# Designing a minibinder against bacterial glutaredoxin 2

This site on bacterial glutaredoxin 2 poses a mixed chemical problem. Hydrophobic side chains from a strand and a helix lie among lysines, arginines and glutamates, so a binder has to cover greasy surface while leaving the nearby charges solvated or paired.

Target sequence: MKILYFKNDTCSVCKAIFPKIGNIAKQYDVNLEVIDVVKNPEVAGQKLIFTVPTIVFLEKGIELKRFSRNFSILEVQDFIERYNKIMSK

Starting minibinder, 91 residues: NEEEEEEEEKEMIQILIKGVAASVAEFLKKNGESDKVKKFLAKIEKSDDPEKEMLKLLKKMLKKAKSKKAKKFYKSILKSYKEILKEIKNN

The predicted pose of the binder on its target:
């Protein structure tokens, strides 16, 4: 599993979420890629990123889930735990 | 319990199928084949066995792919679909 984290430098919500998503990536041994949408507009356009923060979950190149707008870090953690529970059976 | 585990497996398979469908739809739109998106999605939605139908459709689309870009895409997504599906079912 790989997590894409889309942010920009002026987004206060992004600043608040970043340490939390970083801790989750470490805790679950998930590859985290941080993408600044201002510096990487082509990547943001290709993934249809319209708001920040946005979190995208990829497995073997397939997008399984994305979180944007009204989400909590607990929802992100719950998805990872559910996914890992199924995959570890 | 087994019943709860089977339901979680079914839900994850539905998530996988939805993710693959979205990736294919996005690829079709970006490569000038947006007119094929509705038909592709309808075939999955109407199937009694969406898991098997997705495998069939991906194989067909790979076989019919003409560009190097399309062949690479369908080969990659077919491989990923089969691997993830196997992991979900076998754990």
């Amino acid at each position: 599993m790989k997590i894409l984290y889309f942010k920009n430098d002026t987004c206060s919500v992004c600043k608040a979420i970043f340490p939390k998503i970083g801790n989750i990536a470490k805790q679950y041994d998930v590859n985290l890629e941080v993408i600044d949408v201002v510096k990487n507009p082509e990547v943001a356009g290709q993934k249809l990123i319209f708001t920040v923060p946005t979190i995208v979950f990829l497995e073997k190149g397939i997008e399984l889930k994305r979180f944007s707008r009204n989400f909590s870090i607990l929802e992100v953690q719950d998805f990872i735990e559910r996914y890992n529970k199924i995959m570890s059976k | 319990n087994e019943e709860e585990e089977e339901e979680e497996e079914k839900e994850m398979i539905q998530i996988l199928i939805k993710g693959v469908a979205a990736s294919v739809a996005e690829f079709l739109k970006k490569n000038g084949e947006s007119d094929k998106v509705k038909k592709f999605l309808a075939k999955i939605e109407k199937s009694d066995d969406p898991e098997k139908e997705m495998l069939k459709l991906l194989k067909k689309m790979l076989k019919k792919a003409k560009s190097k870009k399309a062949k690479k895409f369908y080969k990659s997504i077919l491989k990923s679909y089969k691997e993830i599906l196997k992991e979900i079912k076998n754990n």

All structures and binding outcomes here are computed, not measured.

At the start, binder helix 1 lays Met12 against target Tyr83 and Ile86, Ile15 against target Leu64, and Leu16 and Val20 against target Ile62. Binder helix 4 runs from target Glu59 and Lys60 to Ile86 and Met87. Each trial modifies the current lead, meaning the best design so far.

## Trial 1: E5D and Y81D

E5D with Y81D leaves predicted affinity about the same. Binder Asp5 forms a salt bridge with target Lys89, which the glutamate only grazed, while binder position 81 stays marginal to target Ile62. The new ion pair brings no evident net benefit, and the starting design remains the current lead.

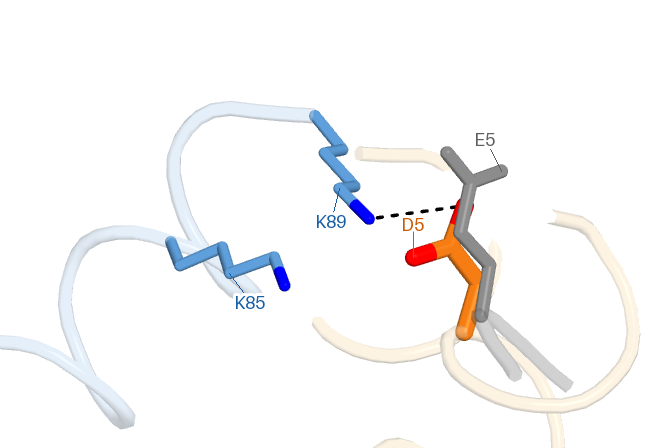
E5D beside target Lys85 and Lys89, with the old side chain gray, the new one orange and target residues blue. Dashes in these pictures mark polar contacts in a single prediction; some don't hold up in repeat predictions, and the text doesn't count them.

## Trial 2: L16G and I84K

With L16G and I84K, predicted affinity is far lower. Binder Leu16 had covered target Ile62, and binder Ile84 had rested on target Glu59 and Lys60. The variant has no reliable placement. Glycine removes a hydrophobic side chain and lysine adds charge to a packed position, so either could be responsible.

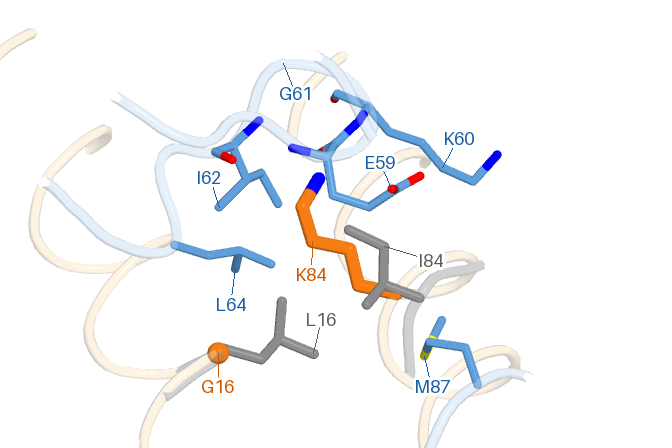
I84K and L16G overlaid on the earlier pose, with target Glu59, Lys60, Ile62 and Leu64.

## Trial 3: S80L and E83T

S80L plus E83T also gives far lower predicted affinity. In the current lead, binder Ser80 hydrogen-bonds to the backbone of target Lys60, and binder Glu83 pairs with that lysine's charge. Leucine lacks the hydroxyl and threonine the charge, which may explain why no convincing complex emerges.

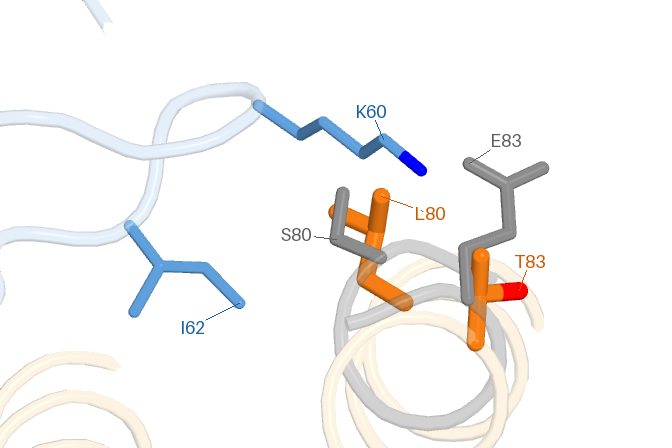
S80L and E83T near target Lys60 and Ile62.

## Trial 4: E83R and N91F

Combining E83R and N91F lowers predicted affinity sharply. Arginine replaces the binder's acidic partner for target Lys60, and phenylalanine enlarges a terminal residue that only skimmed target Ile86 through Lys89. Charge repulsion is a plausible cause, but the binding geometry is too uncertain to tell.

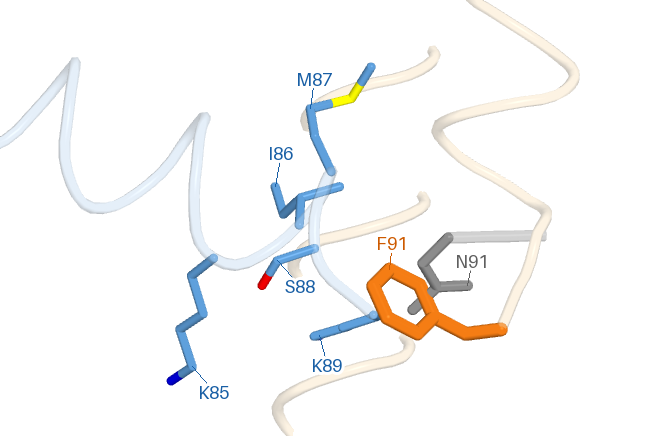
N91F overlaid on the earlier pose, with target Lys85 through Lys89.

## Trial 5: I15F and V20Y

For I15F with V20Y, predicted affinity is much lower. The original binder residues sat against target Leu64 and Ile62, respectively. Aromatic rings may be too bulky against this strand, though there is no dependable pose to inspect.

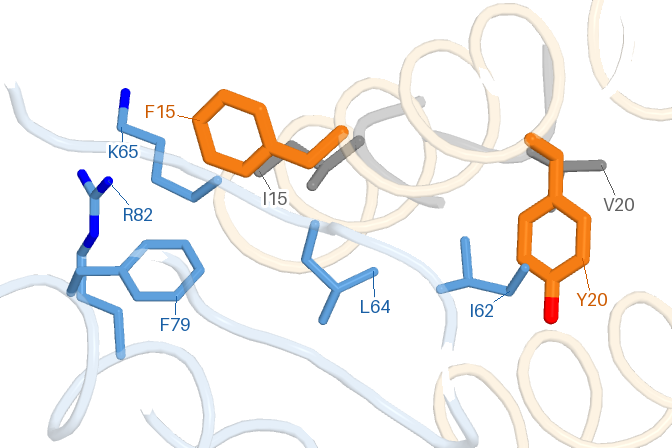
I15F and V20Y with target Ile62, Leu64, Phe79 and Arg82.

## Trial 6: V20W and I77W

V20W and I77W together make predicted affinity far lower. Binder Val20 had pressed on target Ile62, with binder Ile77 just within reach of it. Placing tryptophans at both positions probably overfills that space, and the binder no longer docks convincingly.

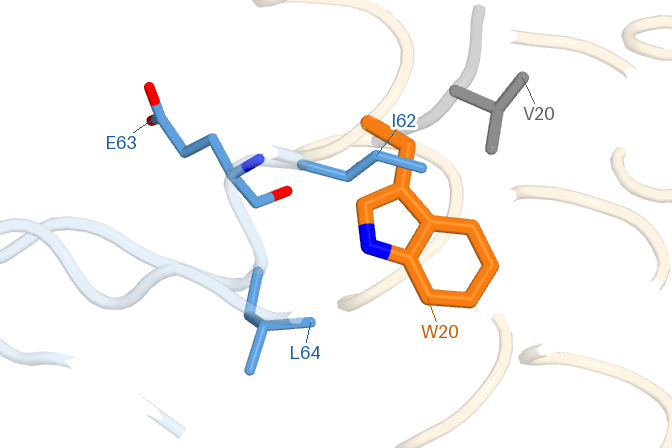
V20W next to target Ile62, Glu63 and Leu64.

## Trial 7: E9K and A22K

With E9K and A22K, predicted affinity is higher. Neither helix 1 position had a lasting target contact before. Binder Lys22 now forms a salt bridge with target Glu63, despite the nearby positive charge of target Arg66, and binder Lys9 brushes target Ile86. The bridge is the likelier contributor, although it is not tested alone. Both substitutions enter the current lead.

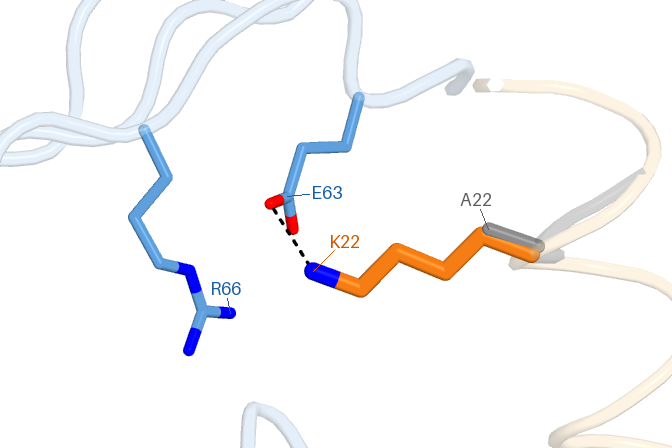
A22K with target Glu63 and Arg66.

## Trial 8: Q14E and K22A

Q14E paired with K22A yields lower predicted affinity. Binder position 14 stays off the target either way, while restoring Ala22 removes the bridge to target Glu63. This supports a role for the binder lysine, though an indirect effect of Q14E remains possible.

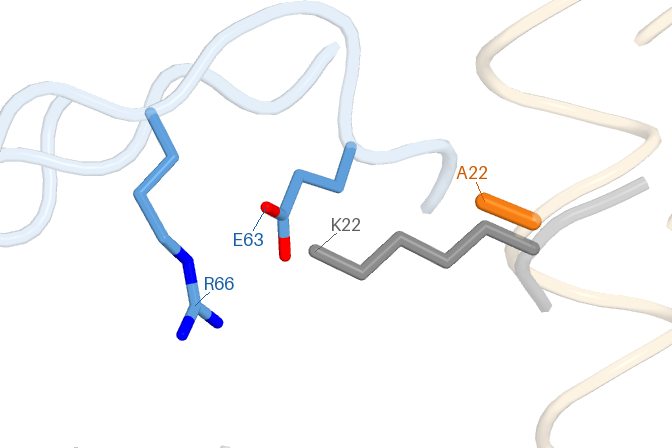
K22A with target Glu63 and Arg66.

## Trial 9: K30T and I84K

After K30T and I84K, predicted affinity is far lower. Binder Lys30 had hydrogen-bonded to the backbone of target Gln46; the threonine also bonds to that residue and nestles against it and target Leu48. Binder Lys84 gains a salt bridge to target Glu59 but sits close to the like charge of target Lys60, and binder Ile77, Glu83 and Ile88 lose packing. The new ion pair may be poor compensation for unsettling helix 4.

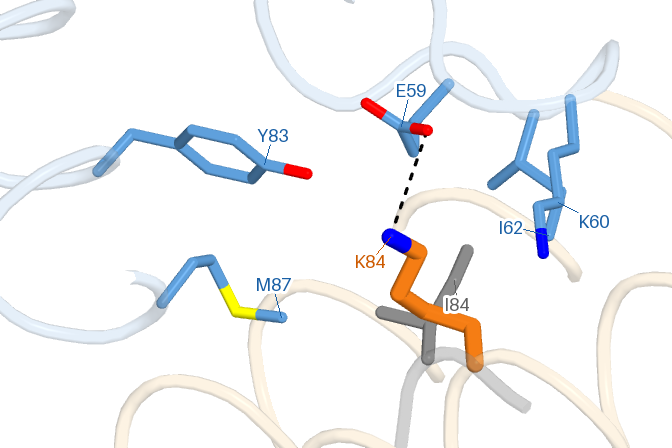
I84K among target Glu59, Lys60, Tyr83 and Met87.

## Trial 10: K29R and I77L

K29R with I77L moves predicted affinity higher. Binder Arg29 just reaches target Leu48, where lysine made no stable contact, and binder Leu77 covers target Ile62 as isoleucine did. Elsewhere, binder Glu26 gains a salt bridge to target Lys47, while binder Lys30 loses its backbone bond to target Gln46 and binder Ser80 comes off target Ile62. The benefit may come from this modest rearrangement. Both substitutions are carried forward.

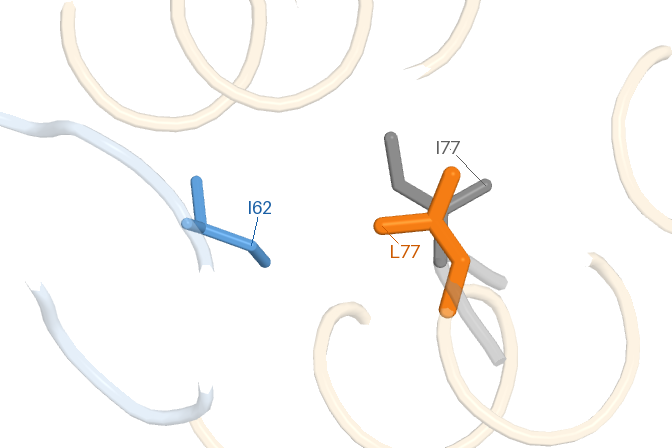
I77L against target Ile62.

## Trial 11: I15L

I15L alone gives higher predicted affinity. Binder Ile15 had leaned on target Leu64, whereas leucine only grazes target Glu63, Leu64 and Phe79. Its neighbors gain, however: binder Met12 now meets target Phe79, and binder Leu16 meets target Leu64. Moving the side-chain branch away from the backbone may let the helix settle better. This variant becomes the current lead.

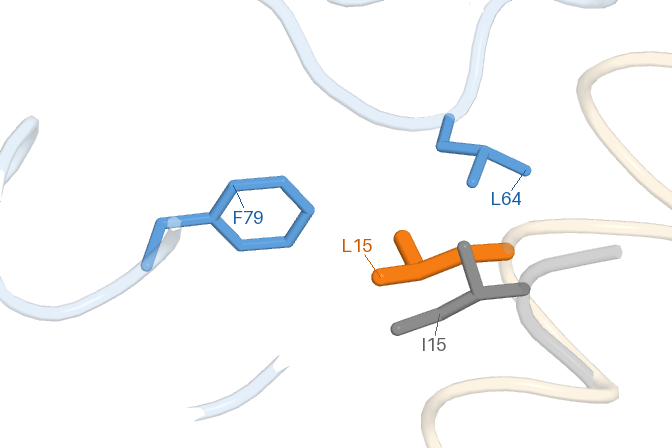
I15L with target Leu64 and Phe79.

## Trial 12: S23D and E83D

With S23D and E83D, predicted affinity is lower. Binder position 23 remains in slight contact with target Gly61 and Ile62. Binder Asp83 still touches target Lys60 but loses the salt bridge, presumably because aspartate is a carbon shorter. The bridge from binder Glu26 to target Lys47 also disappears.

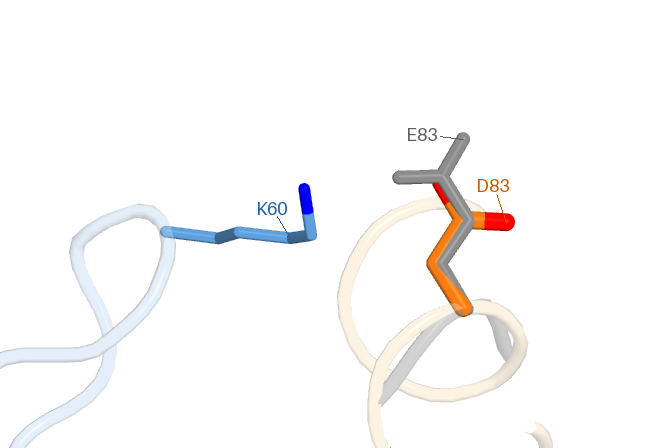
E83D beside target Lys60.

## Trial 13: K22L and I88W

K22L and I88W leave predicted affinity essentially unchanged. Binder Trp88 spreads over target Leu64, Tyr83, Ile86 and Met87, where isoleucine covered only Ile86. Meanwhile, binder Leu22 gives up the bridge to target Glu63, and binder Glu26 parts from target Lys47. Gains and losses may cancel, and neither substitution is kept.

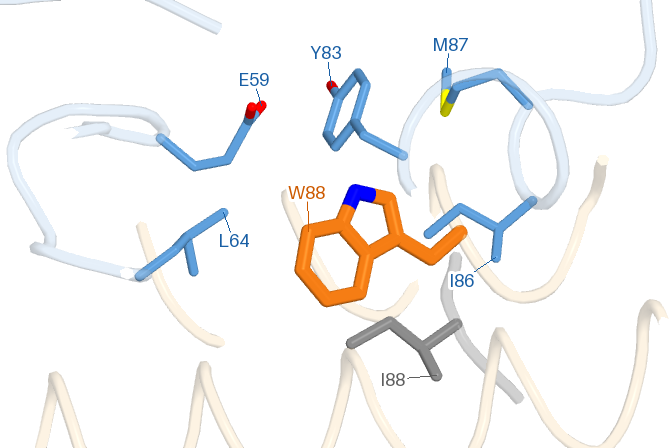
I88W among target Leu64, Tyr83, Ile86 and Met87.

## Trial 14: G19S

G19S by itself makes predicted affinity far lower. Binder Gly19 lightly contacted target Ile62 and Glu63. Serine adds a hydrogen bond to the backbone of target Glu63, but binder Lys22 loses its packing and salt bridge with that residue. The helix probably passes so close to the strand that even a small side chain disturbs the fit.

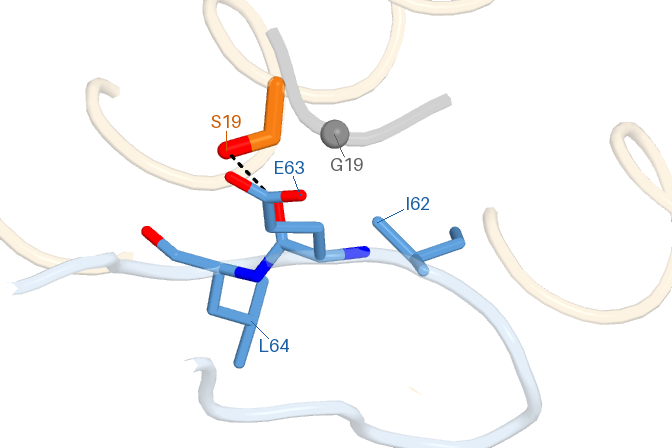
G19S facing target Ile62, Glu63 and Leu64.

## Trial 15: E5W and L15W

Introducing E5W and L15W lowers predicted affinity. Binder position 5, previously free, now lies on target Lys85 and Ile86. Binder Trp15 engages target Phe79 more fully than leucine did, but binder Met12 loses that contact and binder Lys22 loses packing on target Glu63. The larger ring may be displacing useful neighbors.

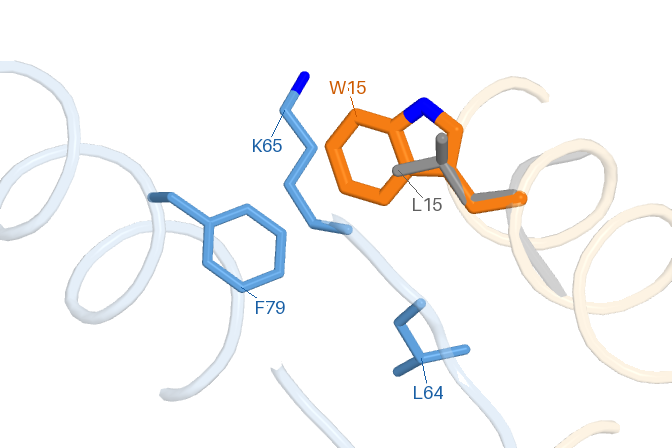
L15W with target Leu64, Lys65 and Phe79.

## Trial 16: L15V and I84D

For L15V with I84D, predicted affinity is far lower. No trustworthy complex is modelled. Valine restores branching near the backbone where the binder skims target Leu64, and aspartate puts a negative charge where binder Ile84 lay against target Glu59. Either could hurt.

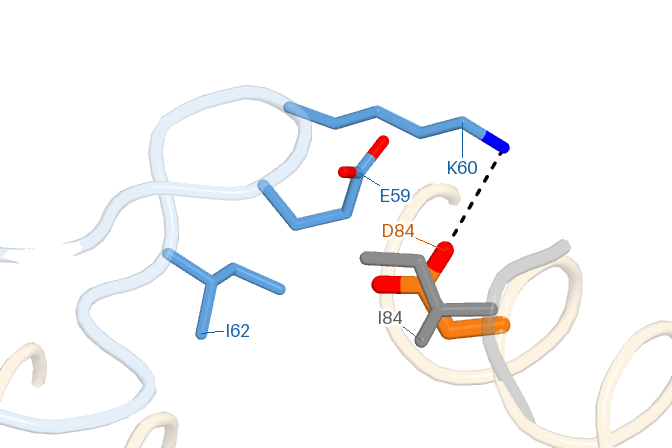
I84D near target Glu59, Lys60 and Ile62.

## Trial 17: I84H and I88L

I84H plus I88L results in much lower predicted affinity. Binder His84 keeps contact with target Glu59, reaches target Leu64 and hydrogen-bonds to target Tyr83, while binder position 88 shifts from target Ile86 to Met87. Binder positions 80, 83 and 84 all stop packing against target Lys60, a loss that may outweigh the additions.

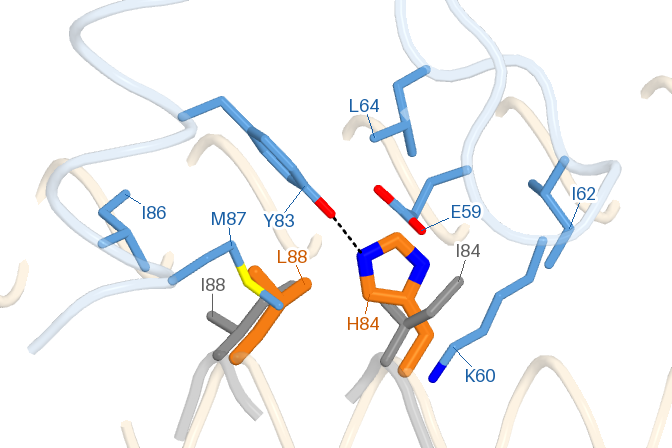
I84H and I88L with target Glu59, Lys60, Leu64, Tyr83, Ile86 and Met87.

## Trial 18: R29A and L77F

With R29A and L77F, predicted affinity comes out lower. Alanine removes the hydrogen bond that binder Arg29 makes to the backbone of target Gln46 in the current lead, and binder Glu26 loses its bridge to target Lys47. Binder Phe77 still covers target Ile62, so the polar losses are the more visible explanation, though ring size could also matter.

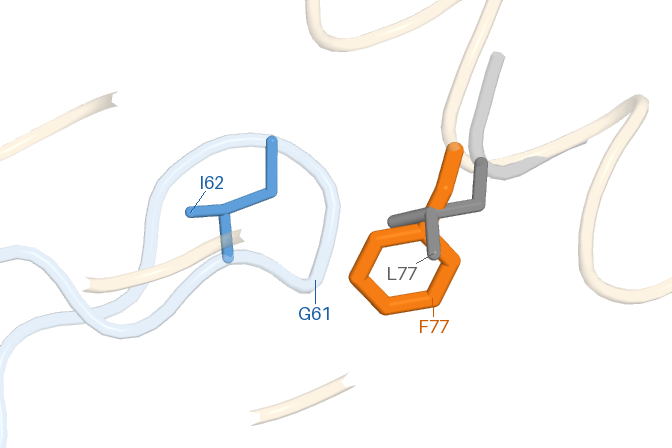
L77F beside target Gly61 and Ile62.

## The final design

The best design comes from trial 11 and carries E9K, I15L, A22K, K29R and I77L. Its predicted affinity is far higher than that of the starting design, and its interface is modelled with confidence.

Final sequence: NEEEEEEEKKEMIQLLIKGVAKSVAEFLRKNGESDKVKKFLAKIEKSDDPEKEMLKLLKKMLKKAKSKKAKKFYKSLLKSYKEILKEIKNN

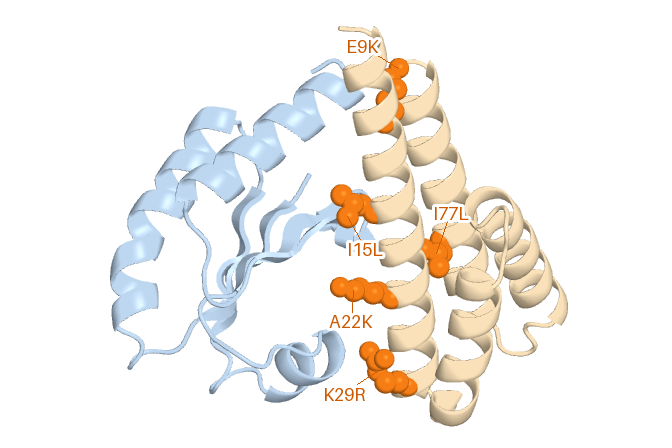
The final complex, with the target pale blue, the binder pale orange and side chains that differ from the start as orange spheres.

## What this target wants from a binder

The predictions favor a core of medium-sized hydrophobic side chains. Binder Leu16, Val20 and Leu77 gather around target Ile62, while binder Met12 covers target Phe79, Tyr83 and Ile86. Single substitutions give the clearest evidence, preferring leucine over isoleucine at binder position 15 and glycine over serine at 19.

Around that core, they favor long, complementary charged side chains: binder Lys22 for target Glu63, binder Glu26 for target Lys47, and binder Glu83 for target Lys60. Binder Ser80 and Ile84 also rest against target Lys60, and binder Arg29 reaches the backbone of target Gln46.

The predictions argue against aromatics at binder positions 15, 20 and 77, charged or polar replacements for Ile84, and shortening or reversing the charge of Glu83, although all of these were tested alongside other substitutions. Binder position 88 appears to tolerate more bulk. Throughout, a new hydrogen bond or salt bridge needs weighing against the contacts it displaces.